# Reading antibody edits on a bacterial microcompartment protein

The surface covered by this antibody Fv combines a helix, a stretch of beta sheet and the loop between them, offering exposed backbone, hydrophobic side chains and several charges. It belongs to a bacterial microcompartment protein that forms a homohexamer. All structures and outcomes here are computed predictions, untested by experiment.

The target sequence: MVETKGLTAAIEAADAMVKSANVLLVGYERIGSGTVTVIVRGDVGAVKAATDAGAAAARHVGEVKAVRHSPPPYRC

The starting antibody: VH: EVQLQQSGPELEKPGASVKISCMASGYDFDLGEMNWVKQSNGKSLEWIGNIHPVRGHARYNQKFKDKATLTVDKSSSTAYMQLKSLTSEDSAVYYCARIDLSGPGSSALDYWGQGTSVTVSS VL: DIVMTQSPATLSVTPGDRVSLSCRASQSISSYLHWYQQKSHESPRLLIKYASESVIPSRFSGSGSGSDFTLSINSVEPEDVGVYYCQNHQSLPLTFGSGTKLEIK

The predicted pose of the binder on its target:
């Protein structure tokens, strides 16, 4: 996931993510105060590559608040 | 109400090109991913590719990467698919269909265009 | 590419029957599977997403995960005639099964 301030930066991140790695774009989550999260899925390596590329692209347009590489759903 | 309106039927000669349009309404075009599907012989469904509308980045099924080109015109909320070097094997019905990106959950091809028939004569 | 195998190819039923349509993936796709209905001369219509999430309240229900999936029709009606497709959404390319044709005897 890449968390940005505003939709414009989130869209730029999403664009870079799908260009840079074999991931599926899941969607955008608006979590208040103008914060938007871009959600992707794929294998771990692809997700990491995508989130790194997305964060880099978003920083050229706006503010990046957080970058996260979600582990598999927790239930061990 | 989400609607995807496709351009009309095409009759073409081998070797020609055709460009099919898909005009979207009823949702924010930047928050949807446009997909294209080929239906052969009235049954066989094959995914051609998709396009992210903001900067027009497309991803293709390897089978179609040298046949199809996907583009968008954001100002008219319209997606396009161009098919080049037409052969009789390209005769089919072609659909546009969207995936909704406006929420956090995974979505599917929830709205489809009416289809565009392409016939390539010999 | 993930191959989607549907069976049977054709299913002939009587109105009121409960039926099940099978879809099998060539590798695990978790729950990233969707079902579509296509009536004659119409576009495909989304019925079930994510294996079991019904898009509209109806007689259709979905089950399964991993590689084996089922679409169930509780009580078939004449308007259910058409072709049913399952679709992989685990990874690109998106792939469809060859379809199960449902018809009335």
């Amino acid at each position: 996931m890449v968390e940005t301030k505003g939709l414009t930066a989130a869209i730029e991140a999403a664009d870079a993510m799908v260009k840079s790695a074999n991931v599926l774009l899941v969607g955008y989550e608006r979590i208040g105060s103008g914060t938007v999260t871009v959600i992707v899925r794929g294998d771990v390596g692809a997700v990491k590559a995508a989130t790194d590329a997305g964060a880099a692209a978003a920083r050229h347009v706006g503010e990046v608040k957080a970058v996260r590489h979600s582990p598999p759903p927790y239930r061990c | 109400e989400v609607q995807l309106q496709q351009s009309g039927p095409e009759l073409e000669k081998p070797g020609a090109s055709v460009k099919i349009s898909c005009m979207a309404s009823g949702y924010d075009f930047d928050l949807g991913e446009m997909n294209w599907v080929k239906q052969s012989n009235g049954k066989s469904l094959e995914w051609i590719g998709n396009i992210h509308p903001v900067r027009g980045h497309a991803r293709y099924n390897q089978k179609f990467k040298d046949k199809a080109t996907l583009t968008v015109d954001k100002s008219s909320s319209t997606a396009y698919m161009q098919l080049k070097s037409l052969t009789s094997e390209d005769s089919a019905v072609y659909y546009c269909a969207r995936i909704d990106l406006s929420g956090p959950g995974s979505s599917a091809l929830d709205y489809w265009g009416q289809g565009t028939s392409v016939t390539v004569s010999s | 590419d993930i191959v989607m195998t549907q069976s049977p190819a054709t299913l002939s039923v009587t109105p009121g029957d409960r039926v099940s349509l099978s879809c099998r993936a060539s590798q695990s796709i978790s729950s990233y599977l969707h079902w579509y209905q296509q009536k004659s001369h119409e576009s495909p219509r989304l019925l079930i997403k994510y294996a079991s999430e019904s898009v509209i309240p109806s007689r259709f229900s979905g089950s399964g995960s991993g590689s084996d999936f089922t679409l169930s029709i509780n009580s078939v009606e004449p308007e259910d005639v058409g072709v049913y497709y399952c679709q992989n959404h685990q990874s690109l390319p998106l792939t469809f099964g060859s379809g199960t044709k449902l018809e009335i005897k």

Residues are numbered sequentially along each chain, not by an antibody numbering scheme. Each variant is built on and compared with the template, meaning the best design so far.

Variant 1. Flag on light-chain Gln90Leu: the prediction suggests no change in affinity. This CDR-L3 residue hydrogen bonds to target Arg41 through its backbone, and leucine keeps that bond. The glutamine's polar side chain therefore seems dispensable. The starting design remains the template.

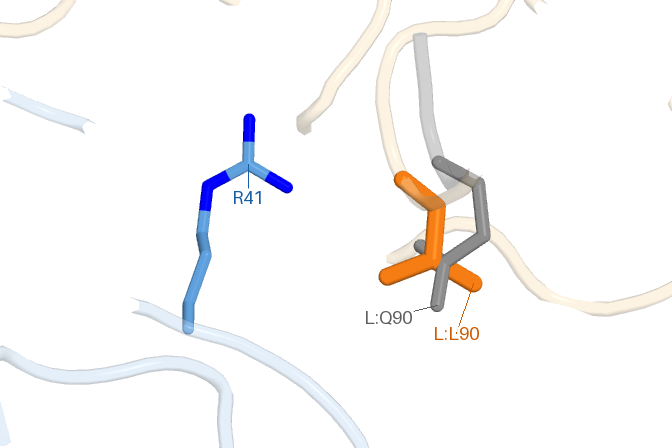
Light-chain Gln90Leu beside target Arg41, with the old side chain in gray, the new one in orange and target residues in blue. Each close-up shows one of several predicted models, with close polar atoms joined by dashes; the text goes by what most predictions agree on, which may be fewer bonds.

Variant 2. With heavy-chain Gly103Tyr/Ser106Gly installed, the antibody is predicted to be an equivalent binder. In CDR-H3, position 103 keeps its backbone-to-backbone hydrogen bond with target Tyr28, but the new ring finds no packing partner. Position 106 gives up only faint contact with target Val26 and Arg41, while light-chain His89 settles against target Leu24. Neither edit is kept.

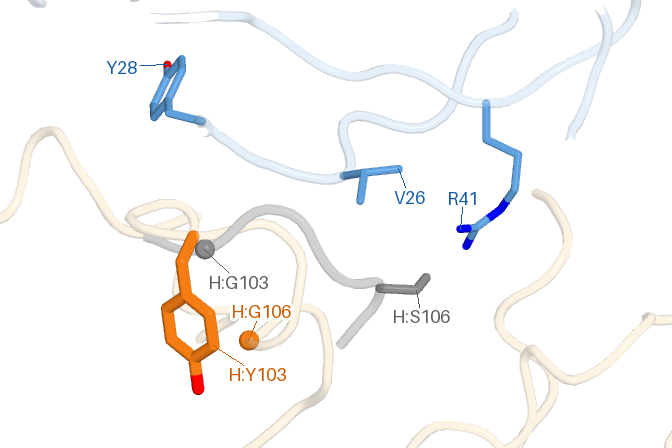
Heavy-chain Gly103Tyr/Ser106Gly with target Val26, Tyr28 and Arg41.

Variant 3. In terms of predicted binding, heavy-chain Glu33Met with light-chain Tyr32Glu is a step backward. In the template, the CDR-H1 glutamate only grazes target Leu25, while the CDR-L1 tyrosine rests against target Arg41. The variant cannot be placed reliably on the target. Glutamate might look like a natural partner for arginine, but it lacks the ring's broad packing surface. That loss is a plausible cause, though either edit could be responsible, and both are dropped.

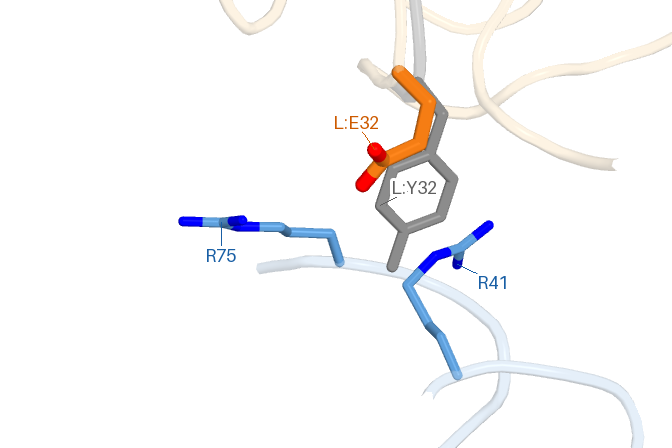
Light-chain Tyr32Glu with target Arg41 and Arg75.

Variant 4. Introducing heavy-chain Leu101Pro is expected to lower binding. This CDR-H3 leucine lies across target Leu25, Gly27 and Tyr28, and its backbone hydrogen bonds to that of Tyr28. With proline, no dependable binding arrangement emerges. Proline has less reach, restricts the backbone and lacks an amide hydrogen, so it could disturb both the packing and the pairing with the strand. The leucine stays.

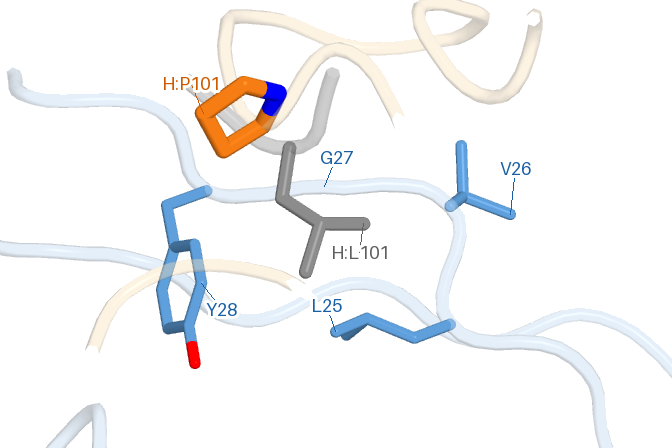
Heavy-chain Leu101Pro with the target strand from Leu25 to Tyr28.

Variant 5. Heavy-chain Asp30Gly appears inconsequential for predicted binding. The CDR-H1 aspartate just brushes target Ile11, and glycine makes no lasting contact. Elsewhere, heavy-chain His52 stops packing against target Ala14 and Asp15, and light-chain Gln90 loses its bond to target Arg41. The unchanged outcome suggests that these contacts contribute little in this design. The edit is set aside.

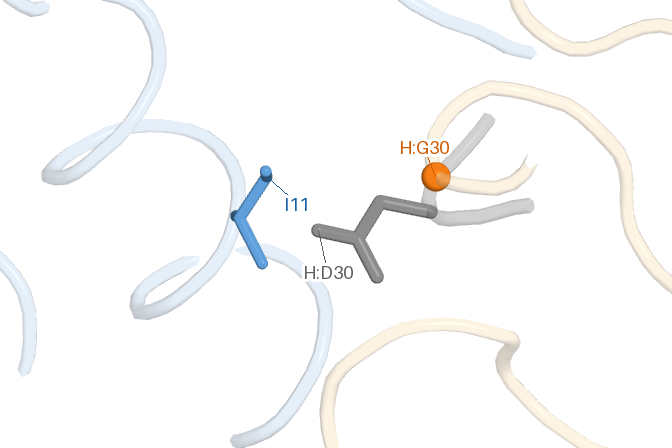
Heavy-chain Asp30Gly near target Ile11.

Variant 6. Flag on heavy-chain Asp30Met/Leu101Trp/Ser102Leu: a possible affinity loss is predicted. The original residues at 30 and 102 are marginal, skimming target Ile11 and Tyr28 respectively, whereas Leu101 sits squarely on the target strand. The variant has no trustworthy bound structure. Tryptophan may be too bulky to lie where leucine does, but all three side chains grow, so the blame cannot be assigned. The template is unchanged.

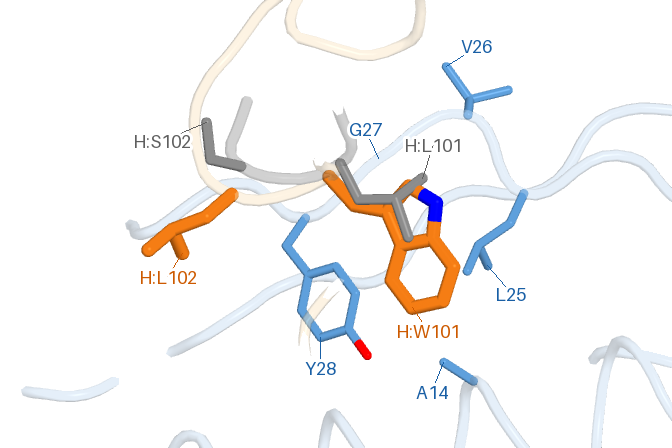
Heavy-chain Leu101Trp/Ser102Leu with target Ala14 and Leu25 through Tyr28.

Variant 7. With light-chain His89Ile installed, the model predicts a superior binder. This CDR-L3 position hydrogen bonds to target Arg41 through its backbone both before and after. The new contacts arise elsewhere: heavy-chain Ser107 packs against target Leu24 and hydrogen bonds to Arg41, and heavy-chain Arg55 adds a salt bridge to target Asp15. The compact, branched isoleucine may help the neighboring loops seat themselves, an indirect effect. This variant becomes the template.

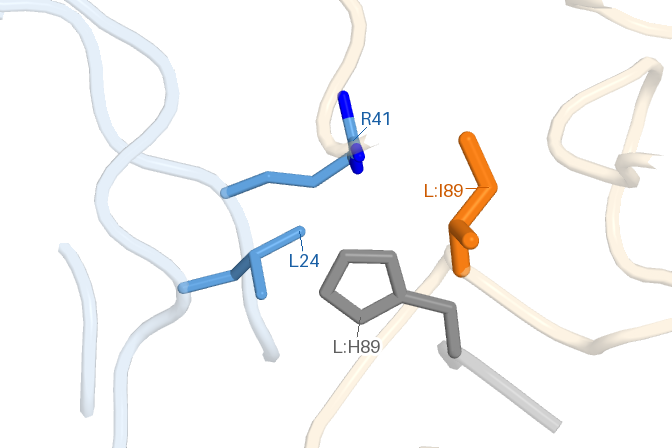
Light-chain His89Ile with target Leu24 and Arg41.

Variant 8. For modelled binding, heavy-chain Pro104Ile with light-chain Ile89Phe falls behind the template. The CDR-H3 proline lightly touches target Val26 through Glu29 and Ile39, and the isoleucine's backbone binds target Arg41. After the edits, the antibody's placement is uncertain. Removing proline could loosen the loop, or phenylalanine could crowd a site that suits isoleucine. Neither edit goes forward.

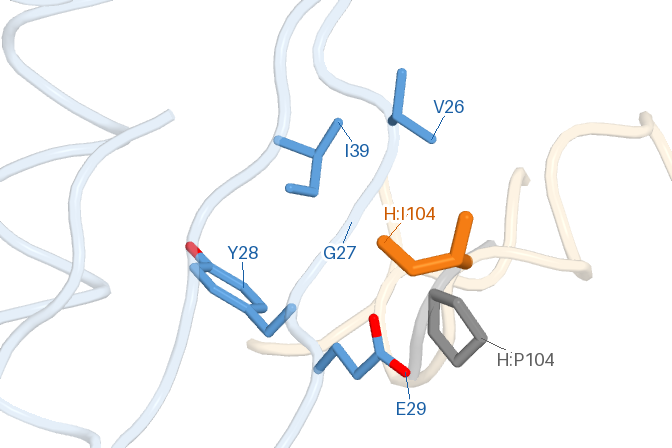
Heavy-chain Pro104Ile with target Val26 through Glu29 and Ile39.

Variant 9. Introducing heavy-chain Leu101Phe with light-chain Tyr32Gln/Leu92Gln is predicted to lower binding sharply. All three original residues pack against the target: Leu101 on Leu25, Gly27 and Tyr28, Tyr32 on Arg41, and Leu92 on Asn22, Val23 and Leu24. No convincing complex is found for the variant. The glutamines replace largely nonpolar surfaces with polar ones while phenylalanine changes the shape presented to the strand, and the damage may add up. All three are discarded.

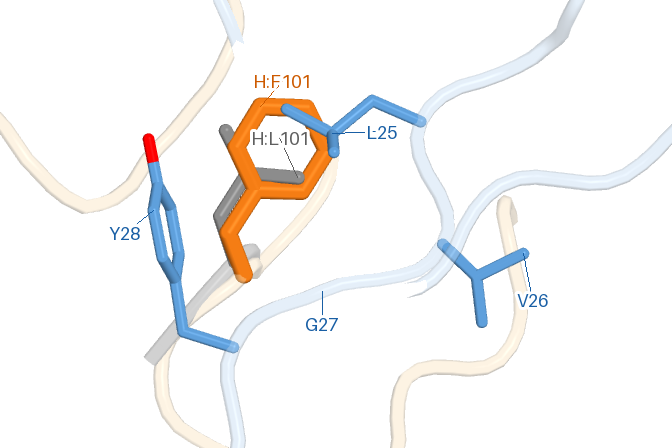
Heavy-chain Leu101Phe with target Leu25 through Tyr28.

Variant 10. Heavy-chain Arg55Lys/His57Tyr appears beneficial to computed binding. Both CDR-H2 residues face the target helix. Lysine keeps the salt bridge to target Glu12 and still packs against Asp15, though it no longer forms a salt bridge there. Tyrosine extends the histidine's contact with target Lys19 to Val18, plausibly because its larger ring covers more nonpolar surface. Meanwhile, light-chain Tyr50 gains contact with target Arg75, and heavy-chain Ser107 leaves target Leu24. The edits share the credit and enter the template together.

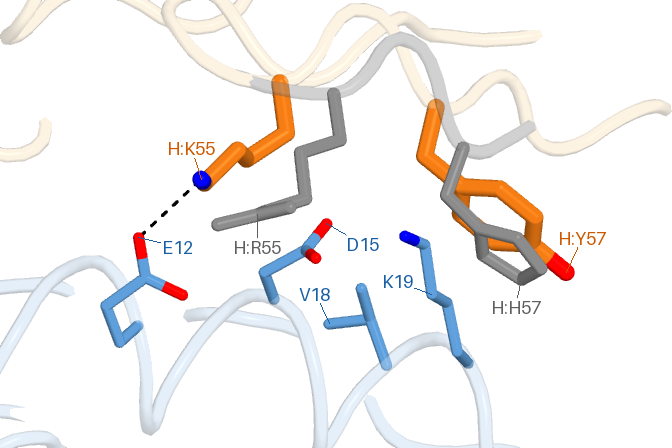
Heavy-chain Arg55Lys/His57Tyr with target Glu12, Asp15, Val18 and Lys19.

Variant 11. Flag on heavy-chain His52Phe with light-chain Tyr50Val/Gln90Tyr: the prediction points to a possible affinity gain. Where the CDR-H2 histidine only skims target Leu25 and Tyr28, phenylalanine packs against Val18 and Leu25, a good chemical match for a nonpolar ring. Valine in CDR-L2 gives up the tyrosine's contacts with target Tyr74 and Arg75, and light-chain position 90 regains its backbone bond to target Arg41. CDR-H3 also engages more closely, with Pro104 against target Ile39 and Gly105 pairing with the backbone of target Val26. No edit is isolated, and all three are carried forward.

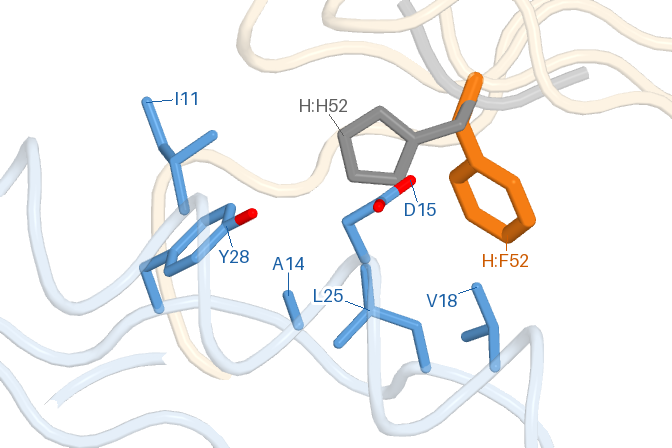
Heavy-chain His52Phe with target Ile11, Ala14, Asp15, Val18, Leu25 and Tyr28.

Variant 12. With heavy-chain Gly32Ser/Ser107Gln installed, the antibody is expected to bind better. Position 32 in CDR-H1 has no steady contact with the target in either form. In CDR-H3, glutamine trades the serine's hydrogen bond to target Arg41 for packing against Leu24 and a hydrogen bond to the backbone of Leu25. Its longer side chain seems well suited to reaching the strand, although an indirect contribution from Ser32 cannot be excluded. Both join the template.

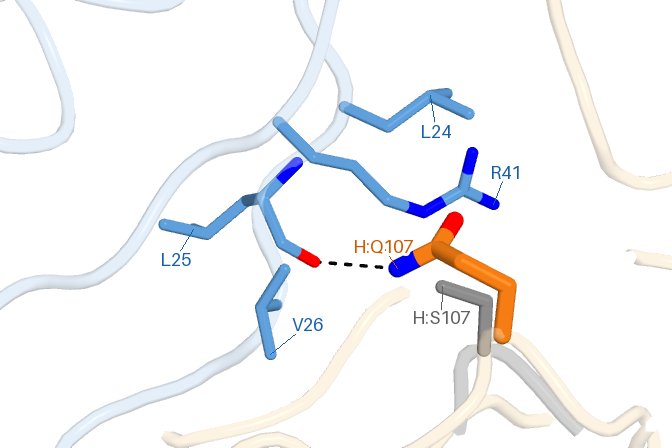
Heavy-chain Ser107Gln with target Leu24, Leu25, Val26 and Arg41.

Variant 13. In terms of predicted binding, heavy-chain Lys55His/Ser102Met/Pro104Ile is a large step backward. Histidine packs against target Ile11 and Asp15 but loses the salt bridge to Glu12, as expected of a shorter, mostly neutral side chain. Isoleucine retains only a trace of the proline's contact with target Glu29 and none with Ile39. Heavy-chain Gly105 also loses its bond to target Val26, and heavy-chain Leu31 leaves target Tyr28. Methionine's new packing on target Leu7 and Tyr28 apparently cannot compensate, and the template stands.

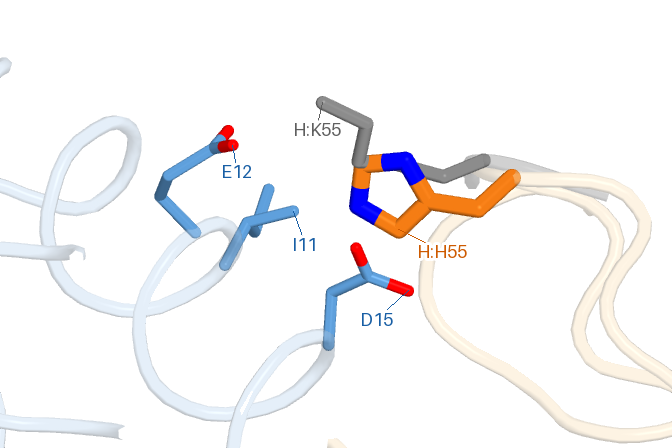
Heavy-chain Lys55His with target Ile11, Glu12 and Asp15.

Variant 14. Introducing heavy-chain Lys55Arg/Gly105Asn with light-chain Ser91Glu is predicted to weaken binding. Arginine preserves the lysine's contacts with target Glu12 and Asp15. Asparagine keeps the backbone pairing with target Val26 and adds packing and a side-chain hydrogen bond there. The CDR-L3 glutamate, like the serine, hardly meets target Leu24. Heavy-chain Pro104 does slip off target Ile39, perhaps a sign of loop strain, but the contacts do not clearly explain the decline. None of these edits is retained.

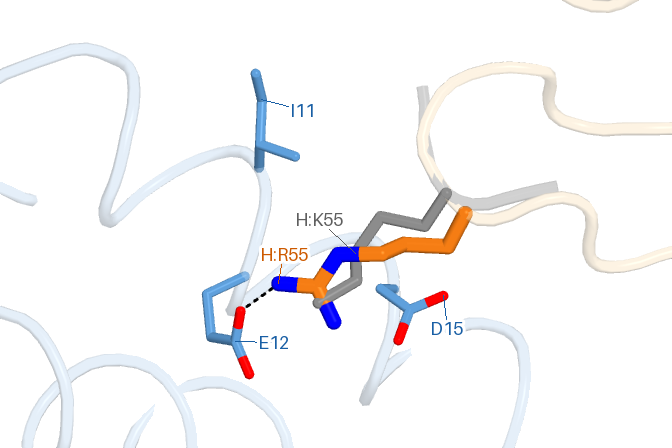
Heavy-chain Lys55Arg with target Ile11, Glu12 and Asp15.

Variant 15. Heavy-chain Pro104Thr with light-chain Tyr32Ser/Ile89Leu appears detrimental to predicted binding. Threonine still packs against target Glu29 and Ile39 and adds a hydrogen bond to Glu29. Serine replaces ring packing on target Arg41 with a hydrogen bond, and leucine keeps the backbone bond to that arginine. Heavy-chain Gln107 gains contact with target Val26, but heavy-chain Gly105 loses its pairing there. Exposed hydrogen bonds compete with water and may be poor substitutes for a stiff loop and a broad ring. The edits are dropped.

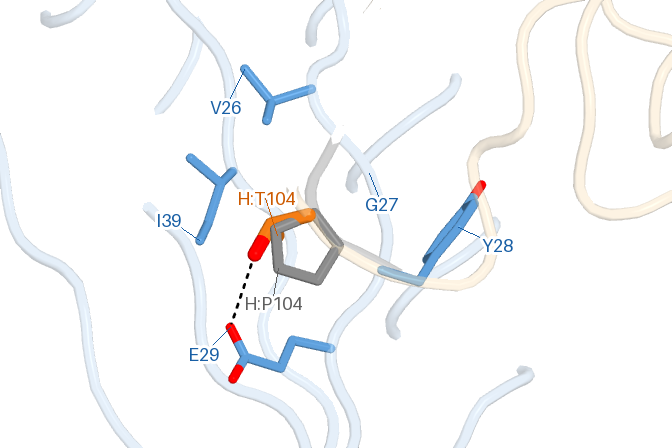
Heavy-chain Pro104Thr with target Val26 through Glu29 and Ile39.

Variant 16. Flag on heavy-chain Leu31Ile with light-chain Tyr32Gly: the model suggests a loss of affinity. The CDR-H1 isoleucine packs against target Tyr28 as leucine does, while glycine has no side chain to cover target Arg41 and loses that contact. The missing ring is the likelier cause, though the edits are not separated. Neither is kept.

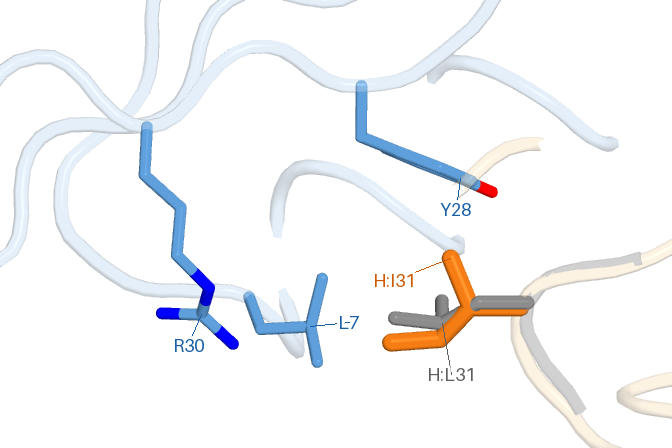
Heavy-chain Leu31Ile with target Leu7, Tyr28 and Arg30.

The best design overall is variant 12, which carries heavy-chain Gly32Ser/His52Phe/Arg55Lys/His57Tyr/Ser107Gln and light-chain Tyr50Val/His89Ile/Gln90Tyr. It is predicted to bind far better than the starting antibody, with moderate confidence in the modelled interface.

Its sequence: VH: EVQLQQSGPELEKPGASVKISCMASGYDFDLSEMNWVKQSNGKSLEWIGNIFPVKGYARYNQKFKDKATLTVDKSSSTAYMQLKSLTSEDSAVYYCARIDLSGPGSQALDYWGQGTSVTVSS VL: DIVMTQSPATLSVTPGDRVSLSCRASQSISSYLHWYQQKSHESPRLLIKVASESVIPSRFSGSGSGSDFTLSINSVEPEDVGVYYCQNIYSLPLTFGSGTKLEIK

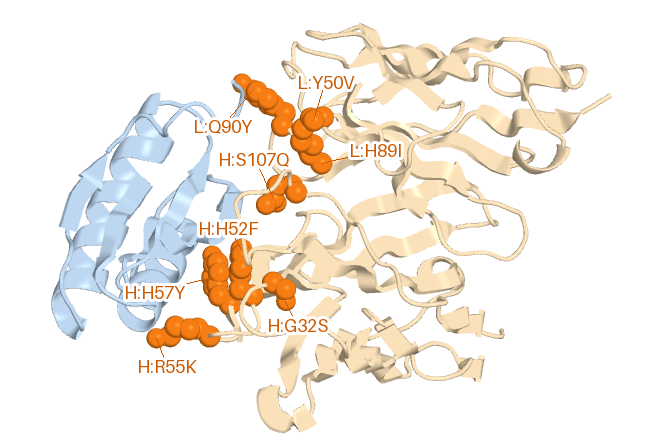
The final complex, with the target in pale blue, the antibody in pale orange and side chains that differ from the start as orange spheres.

What does this target want from a binder? Along its strand from Leu24 to Glu29, the predictions favor a CDR-H3 that combines backbone pairing with close packing. Heavy-chain Leu101 and Gly103 pair with target Tyr28, Gly105 pairs with Val26, and the long, polar Gln107 reaches the backbone of Leu25. Heavy-chain Pro104 covers target Glu29 and Ile39, with heavy-chain Leu31 against Tyr28.

Around the helix, they favor aromatic rings at heavy-chain 52 and 57 over target Val18, Leu25 and Lys19, and a long, positively charged side chain at 55 facing Glu12. Heavy-chain Val54 on target Ile11 and Arg59 at the backbone of target Val23 persist, but are never varied. On the light chain, the preferred arrangement has Tyr32 against target Arg41, the backbones of 89 and 90 bonded to that arginine, and Leu92 on target Leu24. Isoleucine at light-chain 89 is the only gain traced to a single edit.

The predictions argue against proline or large aromatics at heavy-chain 101, and against replacing heavy-chain Pro104 or light-chain Tyr32, although only Leu101Pro is tested alone. They also caution against adding side-chain contacts at the expense of the packing and backbone pairing that hold CDR-H3 to the strand.